Engineer: The target is a THAP4-like heme-binding beta-barrel domain-containing protein from flowering plants: MVHPAVKPLSDLIGTWKGEGEGFFPTISSFNYSEELQFTHSPNKPVIAYSQKTWNLKSGQPMHSESGYWRPKPDGTIEVVIAQSTGLVEVQKGTYDMKEGVVKLKSELVGNASKVKEITRVFKVENCELSYAVEMATSLTDLQPHLTASLKKQALGCHLITGDITTYTTSQAHFLTNKYDTEC

The starting design is a 64-residue minibinder: MTEEQREFFRFSAFVLYLAFGDDEAEIRRRVKANAREAGLGSPEFRREIDDLIREFFAEQRARR

Where do they meet?

Analyst: All structures and binding changes here are computed predictions, not measurements. The binder's first helix lays Phe8, Phe11, Phe14 and Leu18 across target strands and loops bearing Phe24, Ile27, Phe30, Met62, Val115 and Met135. Binder Glu4 and Asp22 form salt bridges with target Lys57 and Lys114, respectively.

Engineer: What happens with leucine 16 to valine and phenylalanine 20 to tyrosine?

Analyst: That mutant is a predicted loss. Both original first-helix residues only graze target Thr85, with Phe20 also near Ser113. Such light contacts don't explain why the mutant has no reliable placement.

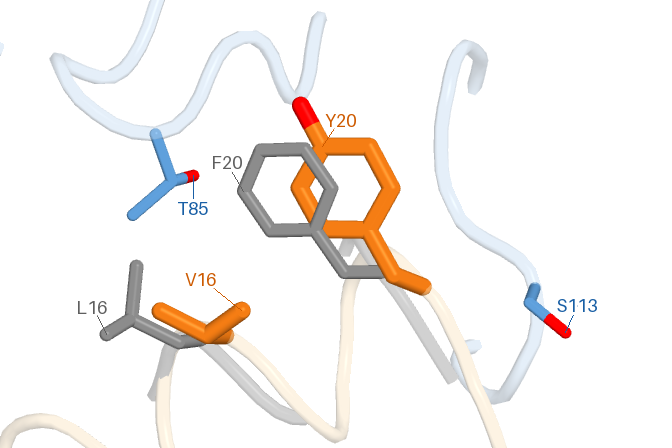
Leucine 16 to valine and phenylalanine 20 to tyrosine, with old side chains gray, new ones orange, and target Thr85 and Ser113 blue. Throughout, dashed lines are the polar contacts of just the one model drawn; the text counts only contacts that most of the models share.

Engineer: And glutamate 4 to tryptophan, phenylalanine 8 to tryptophan and phenylalanine 14 to aspartate?

Analyst: Predicted affinity decreases sharply, and the binder's position becomes uncertain. The charge pairing with target Lys57 is removed, the ring against Met62 grows, and a carboxylate replaces the ring against nonpolar Phe24, Ile27 and Met135. Any could contribute.

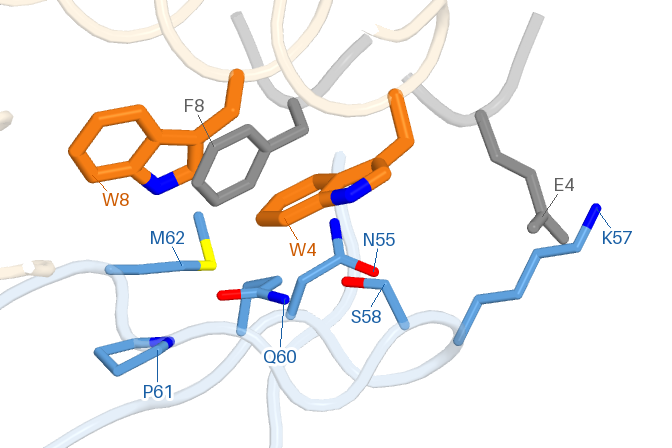
Glutamate 4 to tryptophan and phenylalanine 8 to tryptophan beside target Asn55, Lys57 and Met62.

Engineer: What about glutamate 4 to asparagine, arginine 10 to glutamate and glutamate 59 to lysine?

Analyst: A large predicted gain makes this the parent sequence, on which further changes build. Asn4 trades the salt bridge for a hydrogen bond to target Asn55, still touching Lys57. Where Arg10 brushed target Ile27, Glu10 rests against it and hydrogen-bonds to Ser28. In the third helix, Lys59 just reaches target Thr26, which gains a hydrogen bond from binder Gln60. These new bonds plausibly help, though no change is isolated.

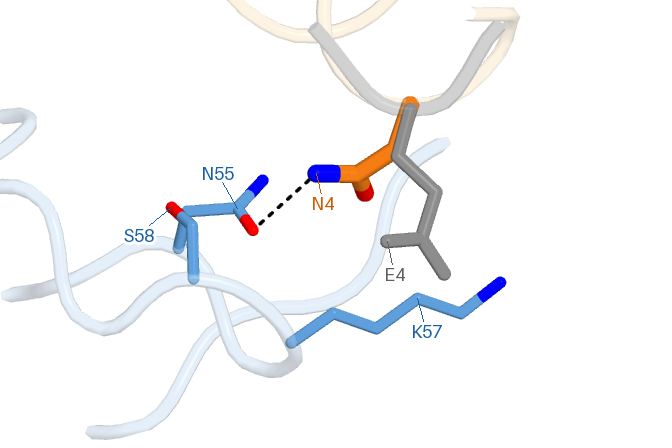
Glutamate 4 to asparagine beside target Asn55, Lys57 and Ser58.

Engineer: How does leucine 40 to glutamate fare?

Analyst: Predicted binding is essentially unchanged, so the parent sequence stays. Neither side chain at this binder loop position keeps contact with the target.

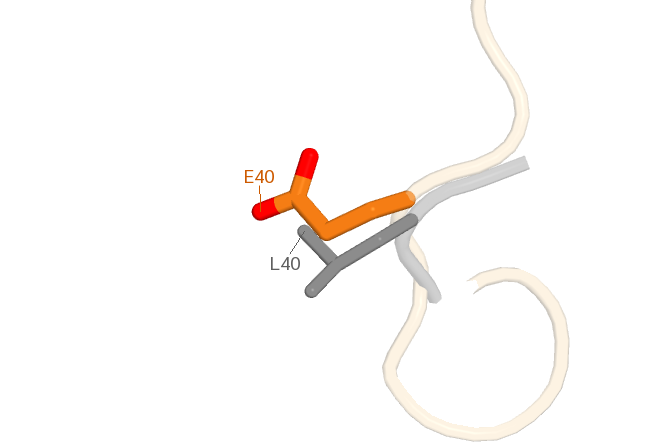
Leucine 40 to glutamate, with no target residue close enough to draw.

Engineer: Alanine 19 to histidine with asparagine 34 to tyrosine?

Analyst: The pair is computed to be strongly unfavorable. His19 keeps alanine's backbone bond with target Ser113 and adds hydrogen bonds to Thr85 and Asn111. However, second-helix Tyr34 loses a faint contact with target Gln60, and binder Asn4 and Phe8 leave target Asn55. Gains at one end of the first helix may cost contacts at the other.

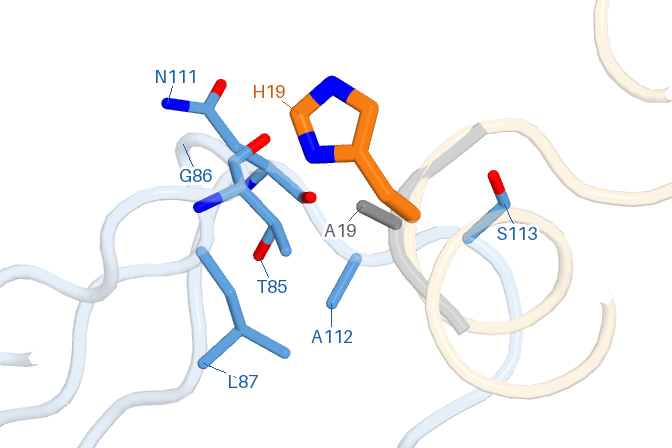
Alanine 19 to histidine beside target Thr85, Asn111 and Ser113.

Engineer: What of glutamate 7 to aspartate, glutamate 10 to serine and phenylalanine 11 to arginine?

Analyst: They are predicted to diminish binding greatly, leaving no dependable docked arrangement. Glu7 made only glancing contacts, but Glu10 bonded to target Ser28, and Phe11 lay against Phe30 and Met62. That greasy surface probably suits a charged arginine poorly.

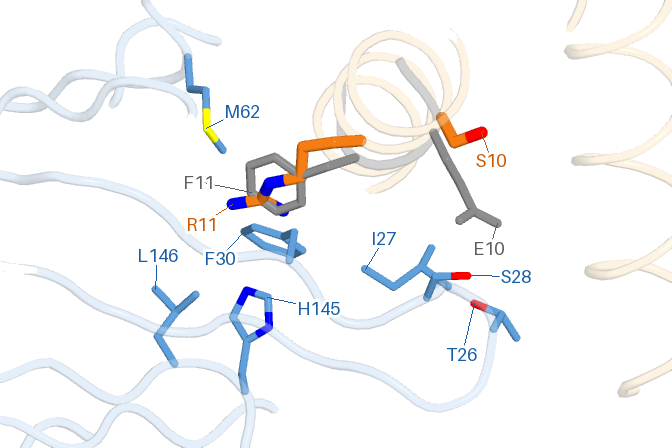
Glutamate 10 to serine and phenylalanine 11 to arginine beside target Ser28, Phe30 and Met62.

Engineer: And leucine 18 to serine, alanine 19 to valine and phenylalanine 20 to tyrosine?

Analyst: This is a large predicted loss, with the binding mode unresolved. In the parent sequence, Leu18 and Ala19 bond backbone to backbone with the target's Ser113 loop, while the leucine covers Val115 and Met135. Small, polar serine is unlikely to replace that packing, though its companions may also matter.

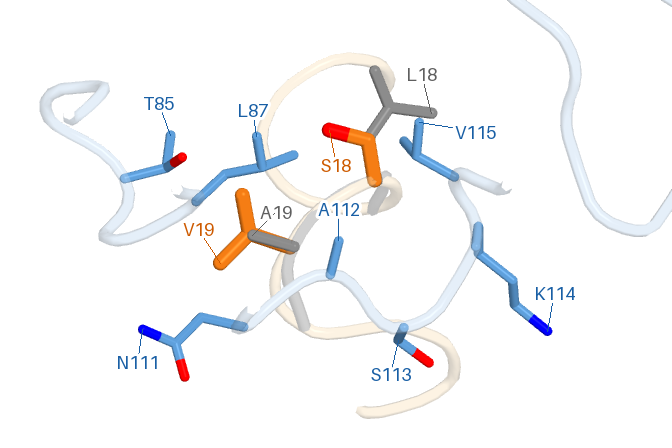
Leucine 18 to serine and alanine 19 to valine, laid onto the earlier design's pose beside target Ser113, Lys114 and Val115.

Engineer: What does asparagine 34 to lysine do?

Analyst: Predicted affinity increases, and this becomes the parent sequence. Asparagine only skimmed target Gln60. Lys34 bonds to that residue through its backbone, and its side chain bonds to the backbone of target Met62. Lysine's length probably brings a hydrogen-bond donor within reach. Binder Phe11 also gains contact with target Ile27 and His145.

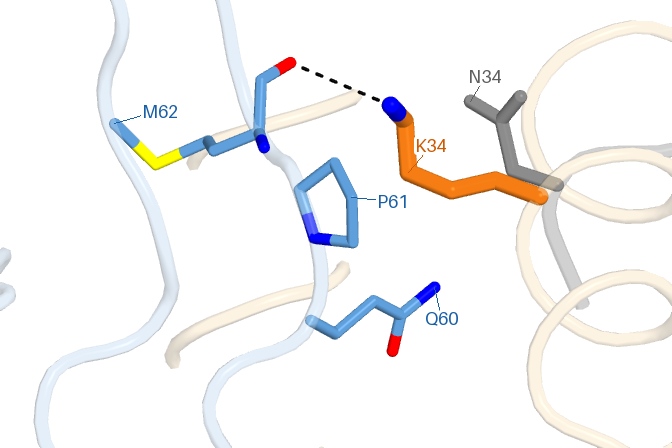
Asparagine 34 to lysine beside target Gln60, Pro61 and Met62.

Engineer: In the third helix, how about phenylalanine 56 to methionine and glutamine 60 to asparagine?

Analyst: That is computed to be unfavorable. Met56 gives up the ring's contact with target Ile27, and the shorter Asn60 exchanges a hydrogen bond to Thr26 for contact with Leu139. Binder Glu10 and Phe11 also lose Ile27, suggesting a looser hold on that target loop.

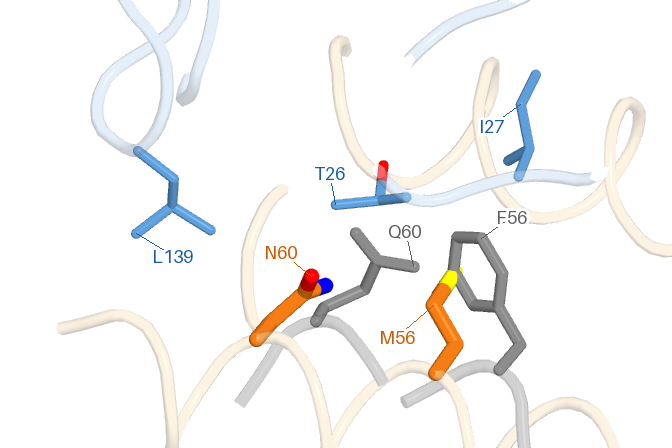
Phenylalanine 56 to methionine and glutamine 60 to asparagine beside target Thr26, Ile27 and Leu139.

Engineer: Glutamate 7 to serine with lysine 34 to valine?

Analyst: Predicted affinity decreases steeply. Position 7 hardly meets the target either way, whereas Val34 loses lysine's hydrogen bonds to target Gln60 and Met62. Short, nonpolar valine is the likelier cause, though it isn't isolated.

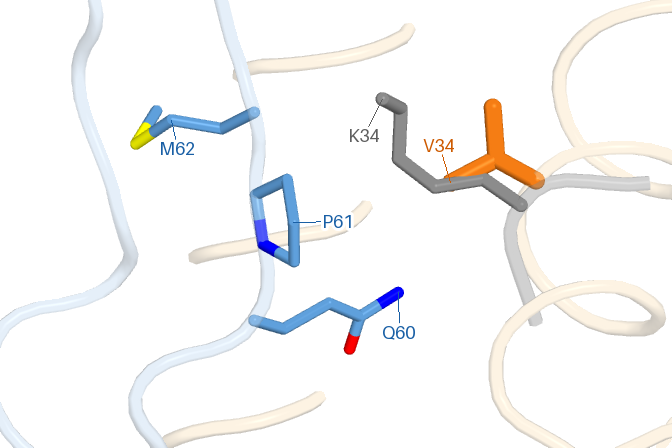
Lysine 34 to valine beside target Gln60, Pro61 and Met62.

Engineer: And phenylalanine 11 to valine with arginine 63 to lysine?

Analyst: The result is a predicted loss. Val11 retains target Phe30 and Met62 but no longer reaches Gly22, Ile27 or His145. Third-helix Lys63 keeps target Thr26, swapping Pro25 and Thr140 for Leu139. Hydrogen bonds from binder Asn4, Glu10 and Lys34 also drop away, perhaps because the binder sits differently.

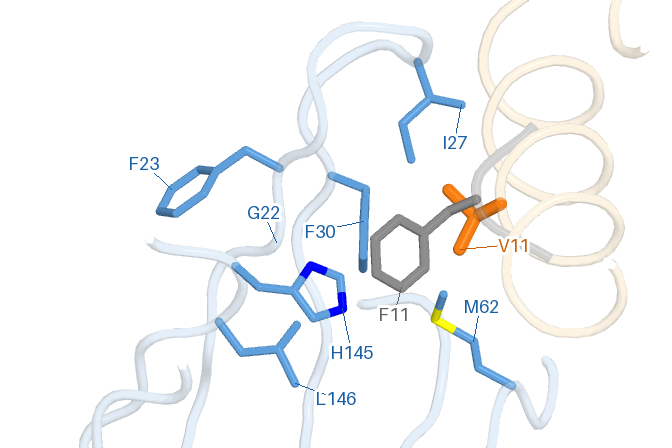
Phenylalanine 11 to valine beside target Gly22, Phe30, Met62 and His145.

Engineer: What about glutamate 7 to arginine and phenylalanine 14 to valine?

Analyst: Together they are predicted to boost binding, and both enter the parent sequence. Unlike the glancing glutamate, Arg7 lies against target Ser28 and Phe30 and bonds to Ser29's backbone. Val14 keeps target Phe24 and Ile27 while releasing Met135 and His145. Binder Phe11 leaves Ile27 and gains Phe23 and Leu146, while Glu10 loses its Ser28 bonds. Arginine's reach, room freed by valine, or both may be responsible.

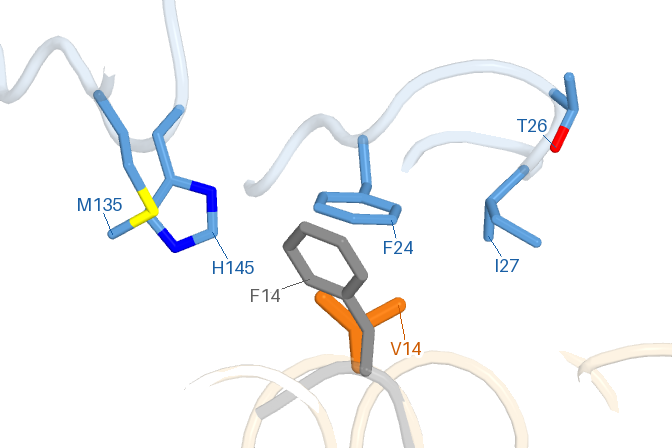
Phenylalanine 14 to valine beside target Phe24, Ile27, Met135 and His145.

Engineer: How does alanine 38 to leucine compare?

Analyst: It is computed to be neutral and isn't kept. The larger second-helix residue leans more fully on target Gln60, but binder Phe8 and Lys34 lose contacts there, possibly cancelling any benefit.

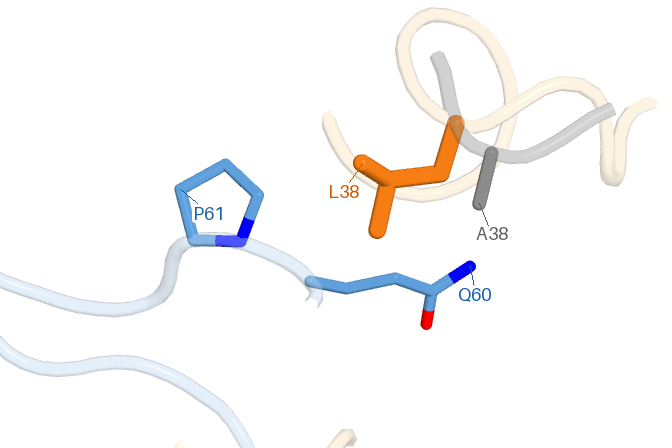
Alanine 38 to leucine beside target Gln60 and Pro61.

Engineer: And phenylalanine 11 to alanine?

Analyst: That alone brings a large predicted loss. The ring touched target Gly22, Phe23, Phe30 and Leu146, while alanine reaches only Phe30. Binder Arg7 and Phe8 lose Phe30, so the ring seems both to fill this patch and to seat its neighbors.

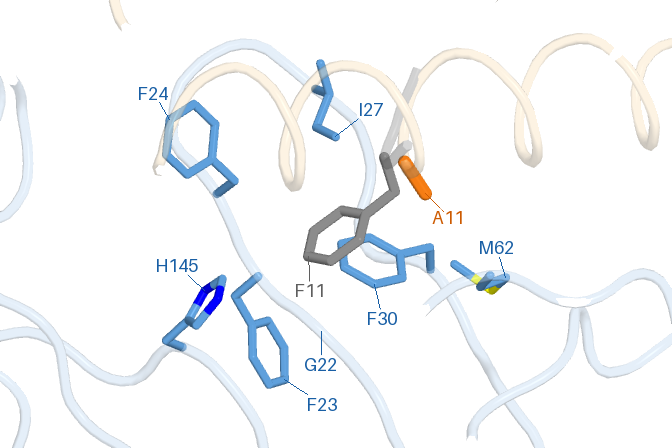
Phenylalanine 11 to alanine beside target Gly22, Phe23 and Phe30.

Engineer: Asparagine 4 to serine, phenylalanine 8 to methionine and lysine 59 to proline?

Analyst: The mutant is computed to be highly unfavorable. Ser4 loses the bond to target Asn55, although Met8 keeps phenylalanine's partners. Proline may distort the third helix, where binder Phe56 comes away from target Ile27. The three effects can't be separated.

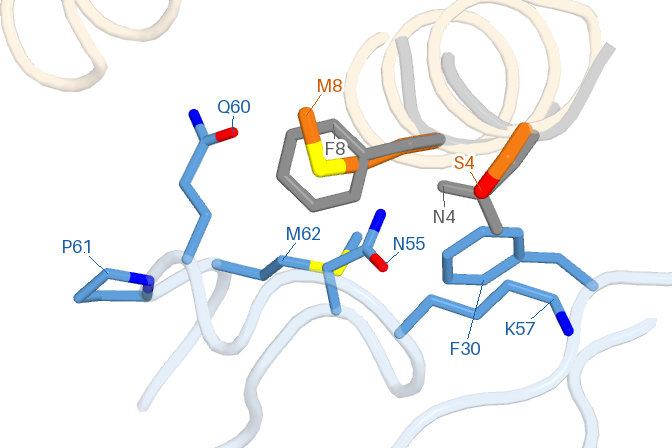
Asparagine 4 to serine and phenylalanine 8 to methionine beside target Phe30, Asn55 and Lys57.

Engineer: What of phenylalanine 8 to tyrosine, valine 14 to tryptophan and aspartate 22 to tryptophan?

Analyst: They are predicted to diminish binding severely, and no trustworthy complex emerges. Trp22 cannot keep the loop's salt bridge with target Lys114, Trp14 might crowd Phe24 and Ile27, and Tyr8 might bury a hydroxyl near Phe30 and Met62.

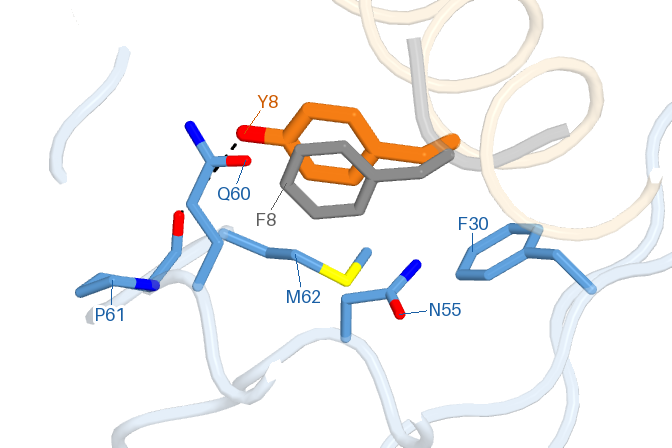
Phenylalanine 8 to tyrosine beside target Phe30, Asn55 and Met62.

Engineer: And phenylalanine 8 to lysine, valine 14 to alanine and glutamine 60 to methionine?

Analyst: Predicted affinity decreases greatly. Lys8 keeps target Phe30 and Asn55 but loses target Gln60 and Met62, and Ala14 loses Ile27. Binder Met60 settles against target Phe24, which glutamine only brushed, apparently too little to offset thinner first-helix packing.

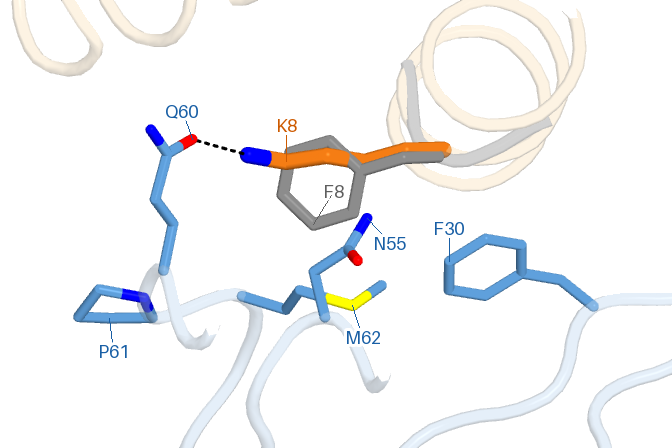
Phenylalanine 8 to lysine beside target Phe30, Gln60 and Met62.

Engineer: Which design comes out best?

Analyst: The one carrying Asn4, Arg7, Glu10, Val14, Lys34 and Lys59, a large predicted gain over the start with a confidently modelled interface: MTENQRRFFEFSAVVLYLAFGDDEAEIRRRVKAKAREAGLGSPEFRREIDDLIREFFAKQRARR

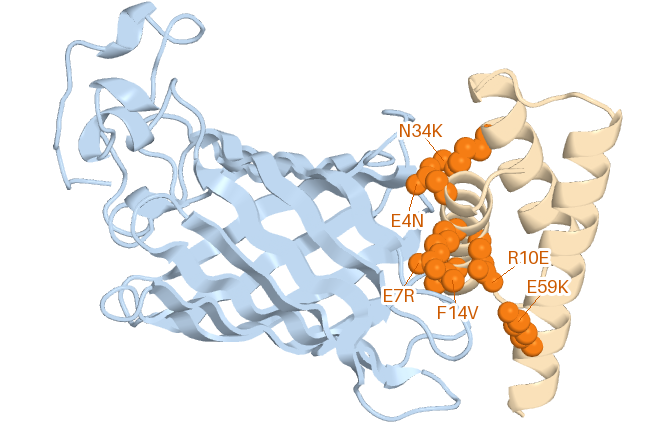
The final complex, with the target pale blue, the binder pale orange and side chains differing from the start as orange spheres.

Engineer: So what does this target want from a binder?

Analyst: The predictions favor a nonpolar first-helix face. The case is clearest for a large ring at binder position 11. Phe8 and Leu18 also look important, though only combined changes support them, and valine suffices at 14 alongside Arg7.

Around that core, they favor polar side chains that reach a target partner: Lys34 to Met62's backbone and, less certainly, Arg7 to Ser29's backbone, Asn4 to Asn55 and Asp22 to Lys114. Binder Phe56 and Arg63 cover the target loop from Pro25 to Ile27, while positions 38 and 40 tolerate the changes tried.

They disfavor shrinking Phe11. Combined mutants also caution against charge at 8, 11 or 14, serine at 18, valine or tyrosine at 34, and proline in the third helix.